A nanobody against a bacterial NUDIX domain

The target was a NUDIX domain-containing protein from a candidate division NC10 bacterium. All structures here were predicted, and all changes in binding were computed from them rather than measured.

Target sequence: MPATAAIVVGARGVLLCRRAAAPHRGSWDLPGGFLEAGERPERGLRREVREELGARVRRARFVGFEIDRYGAGGAPVLVLVFAVRLSGRIRAGSDVSEVRWFPRDAIPWRRIGFAAIRRALRAYVSAR

Starting nanobody: QVKLEESGGGLVQAGGSLRLSCAASGRTSSLILMGWFRQTPGKERELVAAIFLGNGDTHYADSVKGRFTISRDNAKSTVYLQMNSLKPEDTAVYYCAAVDLSLLSDYWGPGTQVTVSS

Here is the predicted structure of the unmutated complex.
């Protein structure tokens, strides 16, 4: 199943979302989610950002992909990774209990629940 | 189960062109995505271009848009990267990658060096 993940960067670092649901409830994640049937990646990314953050995507750039399972014993997921700039006010919605900016030197690597998300964010931050 | 082999790298002057090829062999029928990454010493690899093998959609890093083109030949399970207007900052080892989502597998070639002299 294809999914999107948004690396949202701002002056305060990168934006992470705290998961409100399984798998990995309470862990940190990137904004994003599964594509709907026939949905193109950038459209799905914009929809998920609206649902989870209440914000709009101002700019999105495809930067890579990762493969993971959605929880233990879960289906394989192709994660399409985008670098994203937002507009509008940010607030937690949908399956997100909290949103928080992390400085690049304070990213909670051990508390990111999905390995693919950890790898994607690490690769992006290391290249900058 | 899938083997990738890059070719077409080399030394070229700034402003020149190269065409990279990536031949996929083995169990290639379930691949859903192929692409090119590049890496310079001391840095993480970065995406250059990708193509979805089902619908043909392409994606590019901003640094290469308008200069590089990814394409494919499905009859041979081969993807190409046409690199035009090369700059010294394009100097890197270029890796082909492929994804088989049904096997939770990605595959990588050994890499091919591209060196762009000023």
């Amino acid at each position: 199943m294809p999914a999107t993940a948004a690396i949202v960067v701002g002056a305060r670092g990168v934006l992470l979302c705290r998961r409100a649901a399984a798998p990995h409830r309470g862990s940190w994640d990137l904004p994003g989610g599964f594509l709907e049937a026939g949905e193109r990646p950038e459209r799905g990314l914009r929809r998920e950002v609206r649902e989870e953050l209440g914000a709009r995507v101002r700019r999105a750039r495809f930067v890579g992909f990762e493969i993971d399972r959605y929880g233990a014993g879960g289906a394989p997921v192709l994660v399409l990774v985008f670098a994203v700039r937002l507009s509008g006010r940010i607030r937690a919605g949908s399956d997100v209990s909290e949103v928080r900016w992390f400085p690049r030197d304070a990213i909670p690597w051990r508390r990111i629940g999905f390995a693919a998300i950890r790898r994607a964010l690490r690769a992006y931050v290391s290249a900058r | 189960q899938v083997k990738l082999e890059e070719s077409g790298g080399g030394l070229v002057q700034a402003g020149g062109s190269l065409r990279l090829s990536c031949a996929a062999s083995g169990r290639t029928s379930s691949l859903i995505l192929m692409g090119w990454f590049r890496q310079t010493p001391g840095k993480e690899r970065e995406l250059v271009a990708a193509i979805f093998l089902g619908n043909g959609d392409t994606h590019y890093a901003d640094s290469v848009k308008g200069r590089f083109t990814i394409s494919r030949d499905n009859a041979k399970s081969t993807v190409y990267l046409q690199m035009n207007s090369l700059k010294p900052e394009d100097t890197a080892v270029y890796y082909c990658a492929a994804v088989d989502l049904s096997l939770l597998s990605d595959y990588w070639g050994p890499g091919t060096q591209v060196t762009v002299s000023s």

Residues are numbered sequentially along each chain, not by an antibody convention. The starting design lay across the target's strands. Its CDR1 residues I32 and L33 met target L78 and F65, while F52 and H59 of CDR2 met L80 and F62. In CDR3, V99 rested on target F65 and I67, and L101 and L104 reached the area around P76. The framework took part too, with F37 against target F65, L47 against F62 and V63, and E44 against helical A123 and S126. Binder D57 formed a salt bridge with target R40, as did binder D62 with R59 and R61. Each round made a substitution in the parent, the best design up to that point.

Round 1. With V99T in place in CDR3, predicted binding was weaker than for the parent. The valine had lain against target F65 and I67, whereas the variant could not be placed reliably on the target. Threonine is nearly the same shape but has a hydroxyl in place of a methyl, so the likely cost was a polar group in nonpolar surroundings. V99 was kept.

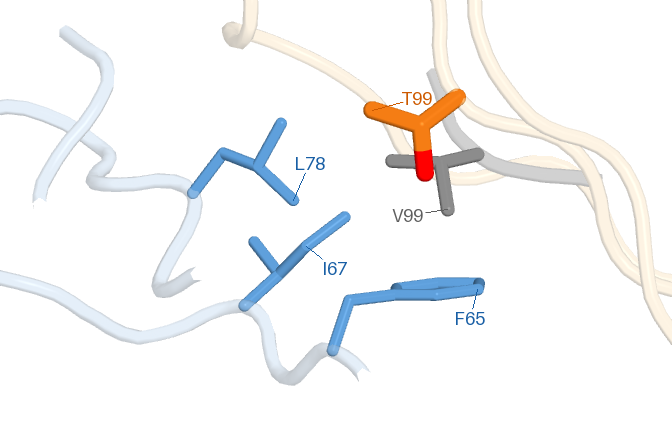
V99T beside target F65, I67 and L78, with the old side chain gray, the new one orange and the target's residues blue. The close-ups each come from a single predicted structure, whose polar contacts are dashed; some don't hold up in repeat predictions, and the text doesn't count them.

Round 2. Benchmarked against the parent, the CDR2 variant N55D ranked higher for predicted binding. The asparagine had made no consistent contact, but the aspartate formed a salt bridge with R40 in a target loop. Since the two side chains are almost equal in size, the gain probably came from the negative charge. N55D was carried forward.

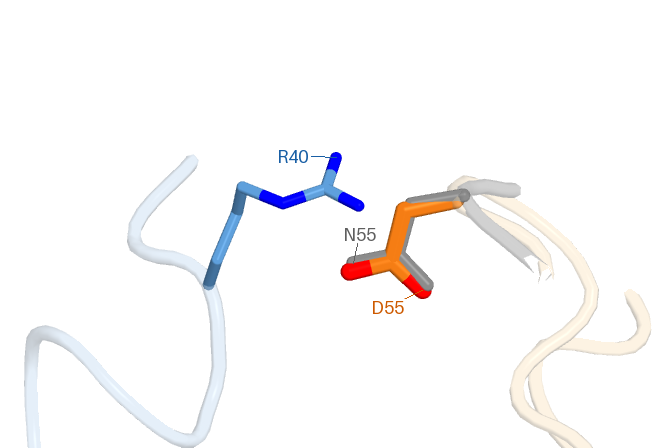
N55D near target R40, with the old binder laid onto the new pose.

Round 3. After L104I in CDR3, the modelled grip on the target was tighter than before. In the parent, the leucine had engaged only target P76. The isoleucine reached M1, V77 and L78 as well, and binder F52 gained contact with target P41. Moving the branch closer to the backbone apparently fitted the same nonpolar bulk more closely to this patch. The variant became the parent.

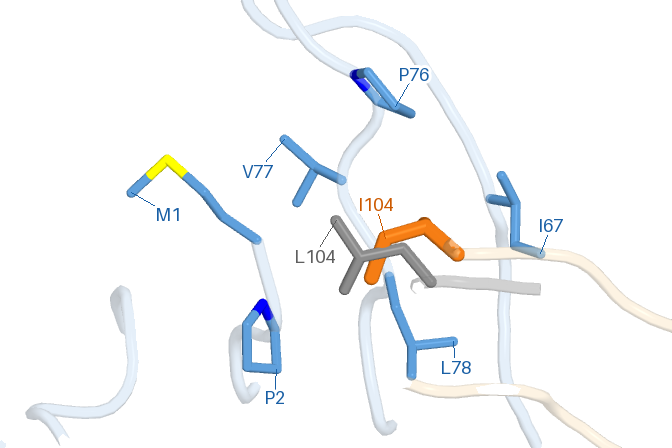
L104I among target M1, P2, I67, P76, V77 and L78.

Round 4. With I104M at the same position, binding was predicted to be weaker than the parent's. Methionine met the same target residues, M1, P76, V77 and L78, and contacts appeared between binder E44 and target A123 and between binder A97 and target F65. The contacts therefore did not explain the decline. Since isoleucine outdid both leucine and methionine, its more rigid, beta-branched shape may have been what mattered. I104 stayed.

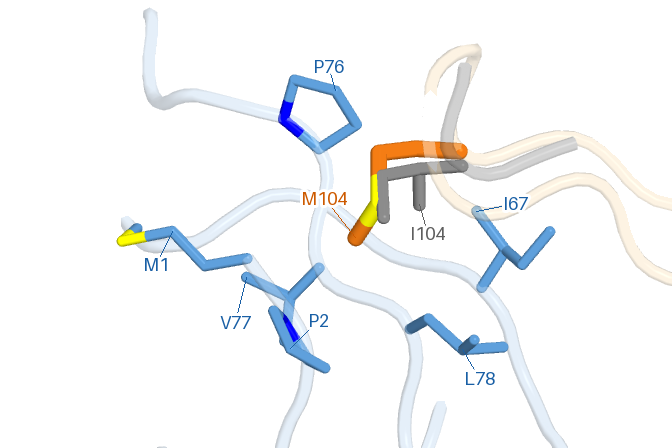
I104M with target M1, P2, I67, P76, V77 and L78.

Round 5. The CDR2 variant A50M ranked far below the parent for predicted binding. The alanine had sat against target F62, and the methionine extended to F65 too. Elsewhere, however, binder L33 lost target F62, F52 lost P41, and I104 lost M1. The longer side chain probably crowded a close-fitting spot and disturbed the packing around it. A50 was retained.

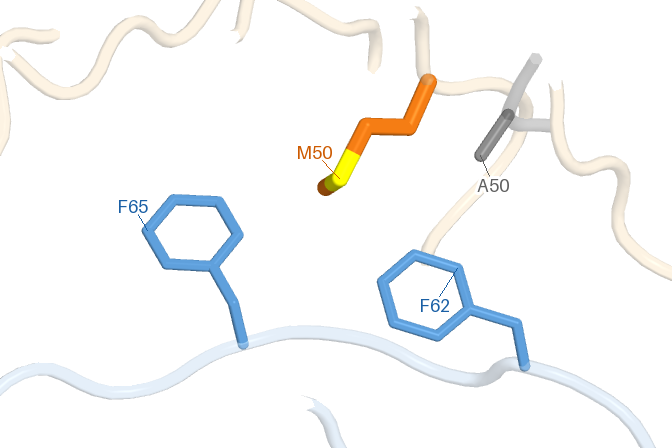
A50M next to target F62 and F65.

Round 6. The computed grip of the H59W variant was much looser than the parent's. This CDR2 histidine had both rested against target F62 and formed a hydrogen bond to its backbone. With tryptophan, no dependable binding arrangement emerged. The larger ring system may have been unable to fit while presenting its NH group to the same backbone. The histidine remained.

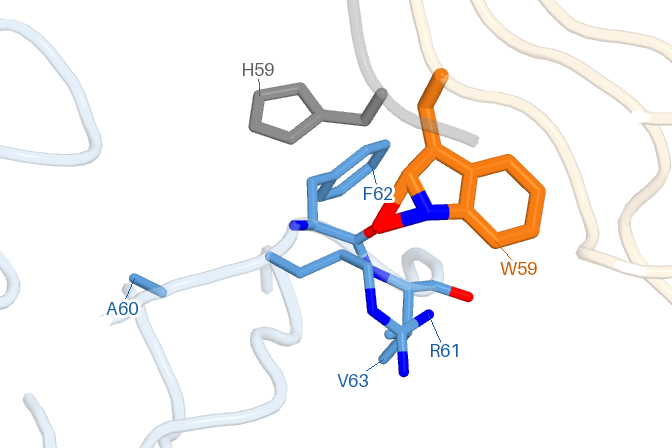
H59W beside target A60, R61, F62 and V63.

Round 7. With D57Y in CDR2, predicted binding was far weaker than for the parent. The aspartate had been close to target E42, a normally unfavorable pairing of like charges, yet the tyrosine variant had no well-defined position on the target. That pairing did not explain the result. D57 had bridged to target R40 in the starting design, so the loss of its charge, or the added bulk, may have outweighed any relief of repulsion. D57 was kept.

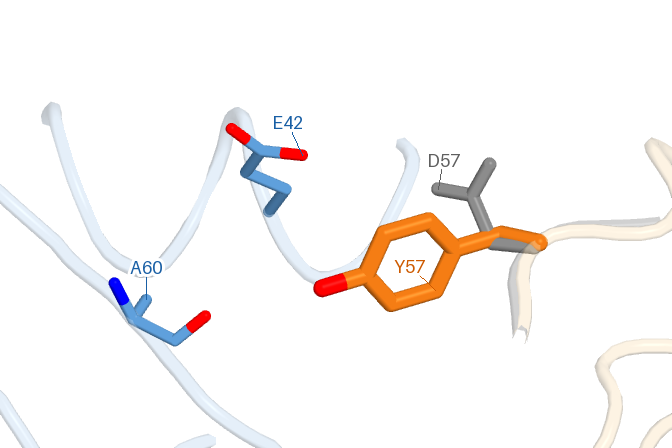
D57Y near target E42 and A60, with the variant laid onto the earlier design's pose.

Round 8. Set against the parent, the CDR3 variant S105H ranked about equally for predicted binding. Serine and histidine each only grazed target I67. Binder E44 gained contact with target A123, and A97 with F65, without evident benefit. Position 105 seemed to lie at the rim of the interface, with room for a ring but little for it to do. The parent was unchanged.

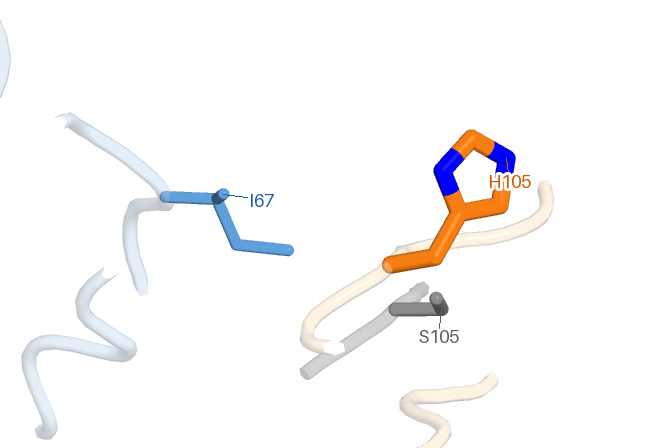
S105H near target I67.

Round 9. The modelled hold of the CDR2 variant H59D was far looser than before. Its placement on the target was uncertain, leaving no clear counterpart to histidine's packing and hydrogen bond at target F62. Aspartate lacks a ring and ordinarily cannot donate a hydrogen bond, and it would bring a negative charge close to a nonpolar side chain. Any of these could have contributed. H59 stayed.

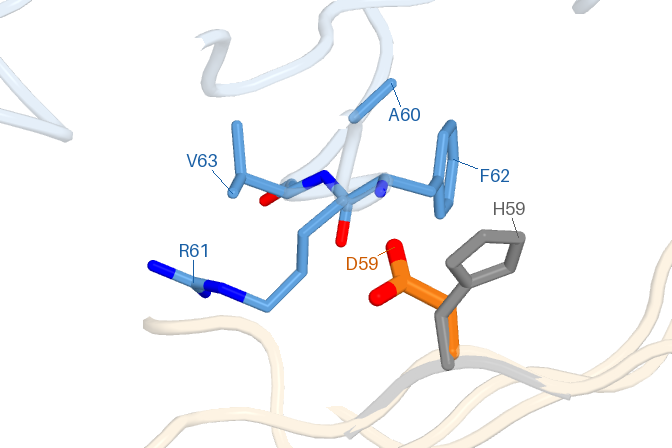
H59D near target A60, R61, F62 and V63, with the variant laid onto the earlier design's pose.

Round 10. With H59Y in place, binding was expected to be much weaker than the parent's. Tyrosine lay against target F62 and F82 but lacked the backbone hydrogen bond, and the nanobody shifted. Binder L33 and F52 both lost F62, while D57 left target E42 and formed a salt bridge with R40. With larger aromatics and a smaller acid all faring badly, the site appeared to need histidine's combination of a compact ring and a well-placed hydrogen bond. The substitution was dropped.

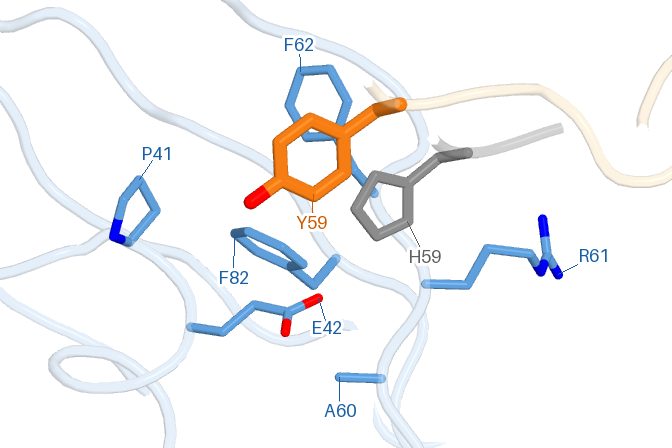
H59Y among target P41, E42, A60, R61, F62 and F82.

Round 11. The D55N variant, which restored the original CDR2 residue, ranked far lower than the parent for predicted binding. Here both aspartate and asparagine made only marginal contact with target R40. Binder I104 lost target M1, and D57 was no longer close to E42. These changes hardly accounted for so large a drop, but its direction agreed with round 2. Attraction between opposite charges, which does not require tight contact, was a plausible reason. D55 was retained.

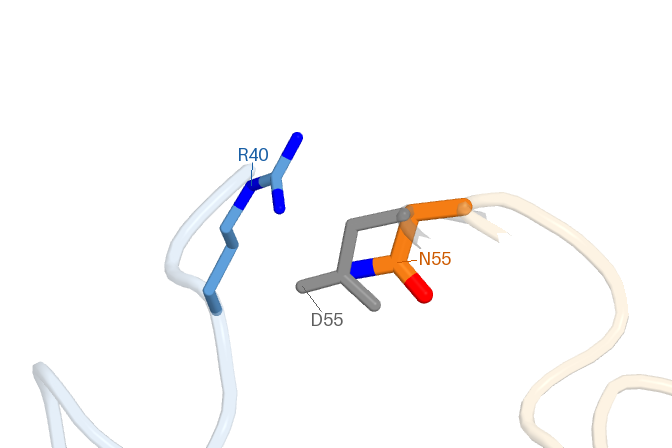
D55N near target R40.

Round 12. After F52L in CDR2, the predicted grip was much looser than before. The phenylalanine had spanned target P41, in a helix, and F62, in a strand. The leucine variant yielded no trustworthy model of the complex. Leucine is also hydrophobic, so the reach and flat face of the aromatic ring were probably what this site required. F52 remained.

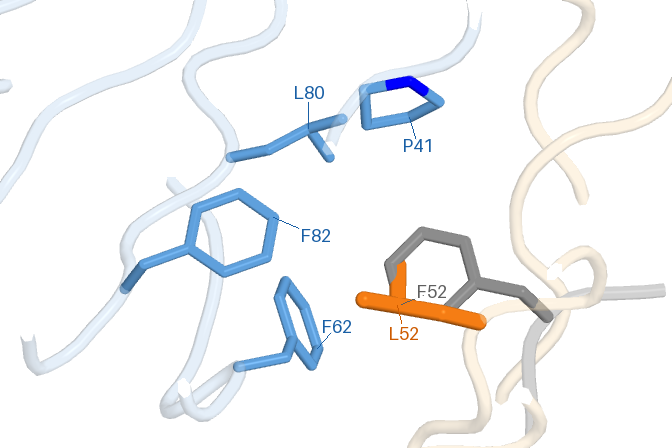
F52L with target P41, F62, L80 and F82.

Round 13. With I32Y in CDR1, predicted binding was far stronger than for the parent. The isoleucine had merely brushed target L78, whereas the tyrosine lay against P2, L78 and L80. Binder E44 gained target A123 and A97 gained F65, while I104 lost M1 and D57 was no longer near E42. The large ring most likely filled a nonpolar space that isoleucine had left open. I32Y was carried forward.

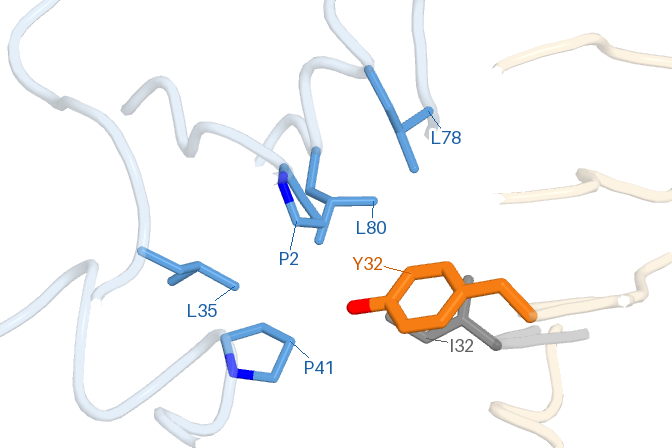
I32Y among target P2, L35, P41, L78 and L80.

Round 14. Compared with the new parent, the CDR3 variant S105K ranked about the same for computed binding. Lysine, like serine, scarcely reached target I67 and found no charged partner. Together with round 8, this suggested an exposed position that tolerated changes in size and charge. S105 was left in place.

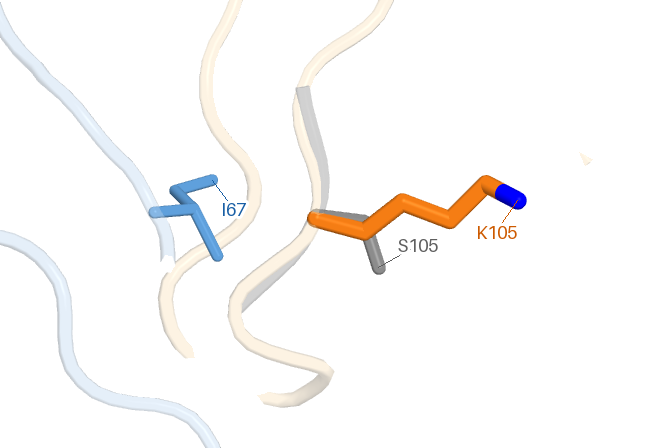
S105K near target I67.

Round 15. The predicted grip of the CDR3 variant L101I was neither appreciably tighter nor looser than before. Both side chains rested on target P2. The same exchange had helped at position 104, where it widened the contact, but here it reached nothing new, and either shape seemed adequate. The parent kept L101.

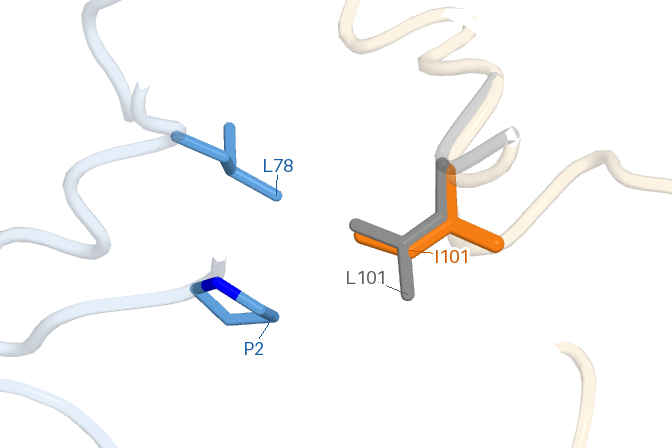
L101I beside target P2 and L78.

Round 16. With V99M in CDR3, modelled binding was far weaker than for the parent. The valine had been seated against target F65 and L78, and the methionine variant could not be positioned with confidence. Methionine preserved the nonpolar character but not the shape, while threonine in round 1 had done the reverse. The site therefore appeared to require both. V99 was kept.

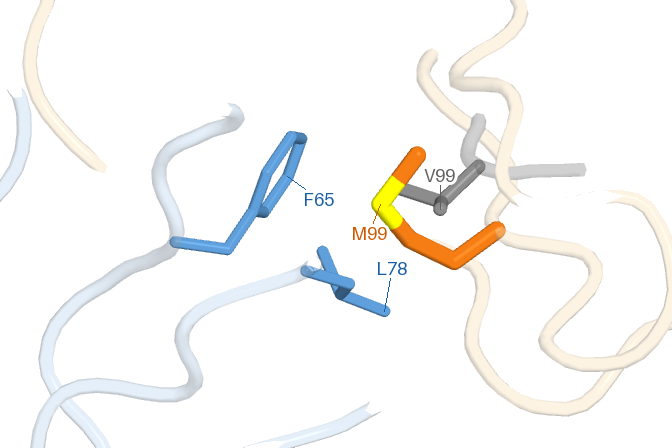
V99M with target F65 and L78.

The best design was the one from round 13, carrying I32Y, N55D and L104I. It ranked far above the starting design for predicted binding, and its interface was modelled with confidence.

Final sequence: QVKLEESGGGLVQAGGSLRLSCAASGRTSSLYLMGWFRQTPGKERELVAAIFLGDGDTHYADSVKGRFTISRDNAKSTVYLQMNSLKPEDTAVYYCAAVDLSLISDYWGPGTQVTVSS

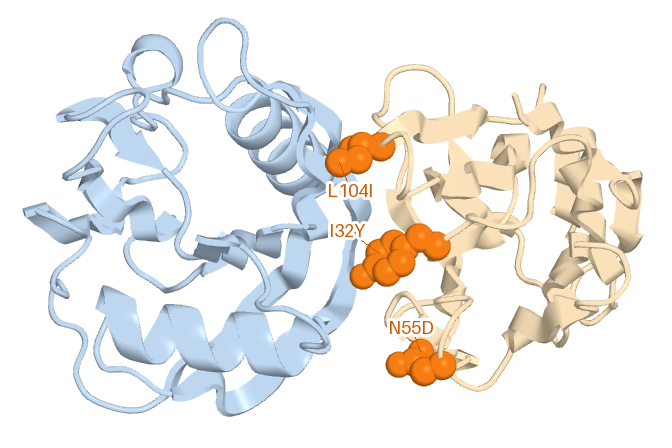
The whole final complex, with the target pale blue, the binder pale orange and the side chains that differ from the start shown as orange spheres.

The predictions favored a binder that covered the target's nonpolar strand surface with closely matched side chains. Around target F62, this meant a small A50, an aromatic F52 reaching to P41 and L80, and histidine at 59. Around F65 and L78, it meant the compact, nonpolar V99. Extra bulk paid off at binder position 32, where tyrosine covered target P2, L78 and L80, and isoleucine was the best residue tried at 104, against I67 and P76 to L78. Negative charges at binder positions 55 and 57 suited target R40.

The final model also placed binder L33 and L47 at target F62, and F37, A97, D106 and W108 at F65, with D62 bridging to R59 and R61, though none of these binder positions was varied. Position 101 accepted leucine or isoleucine, and 105 was indifferent to the residues tried. The changes to avoid, by these predictions, were longer side chains at 50 or 99, a polar group at 99, methionine at 104, loss of the ring at 52, replacement of H59, and removal of either aspartate facing R40.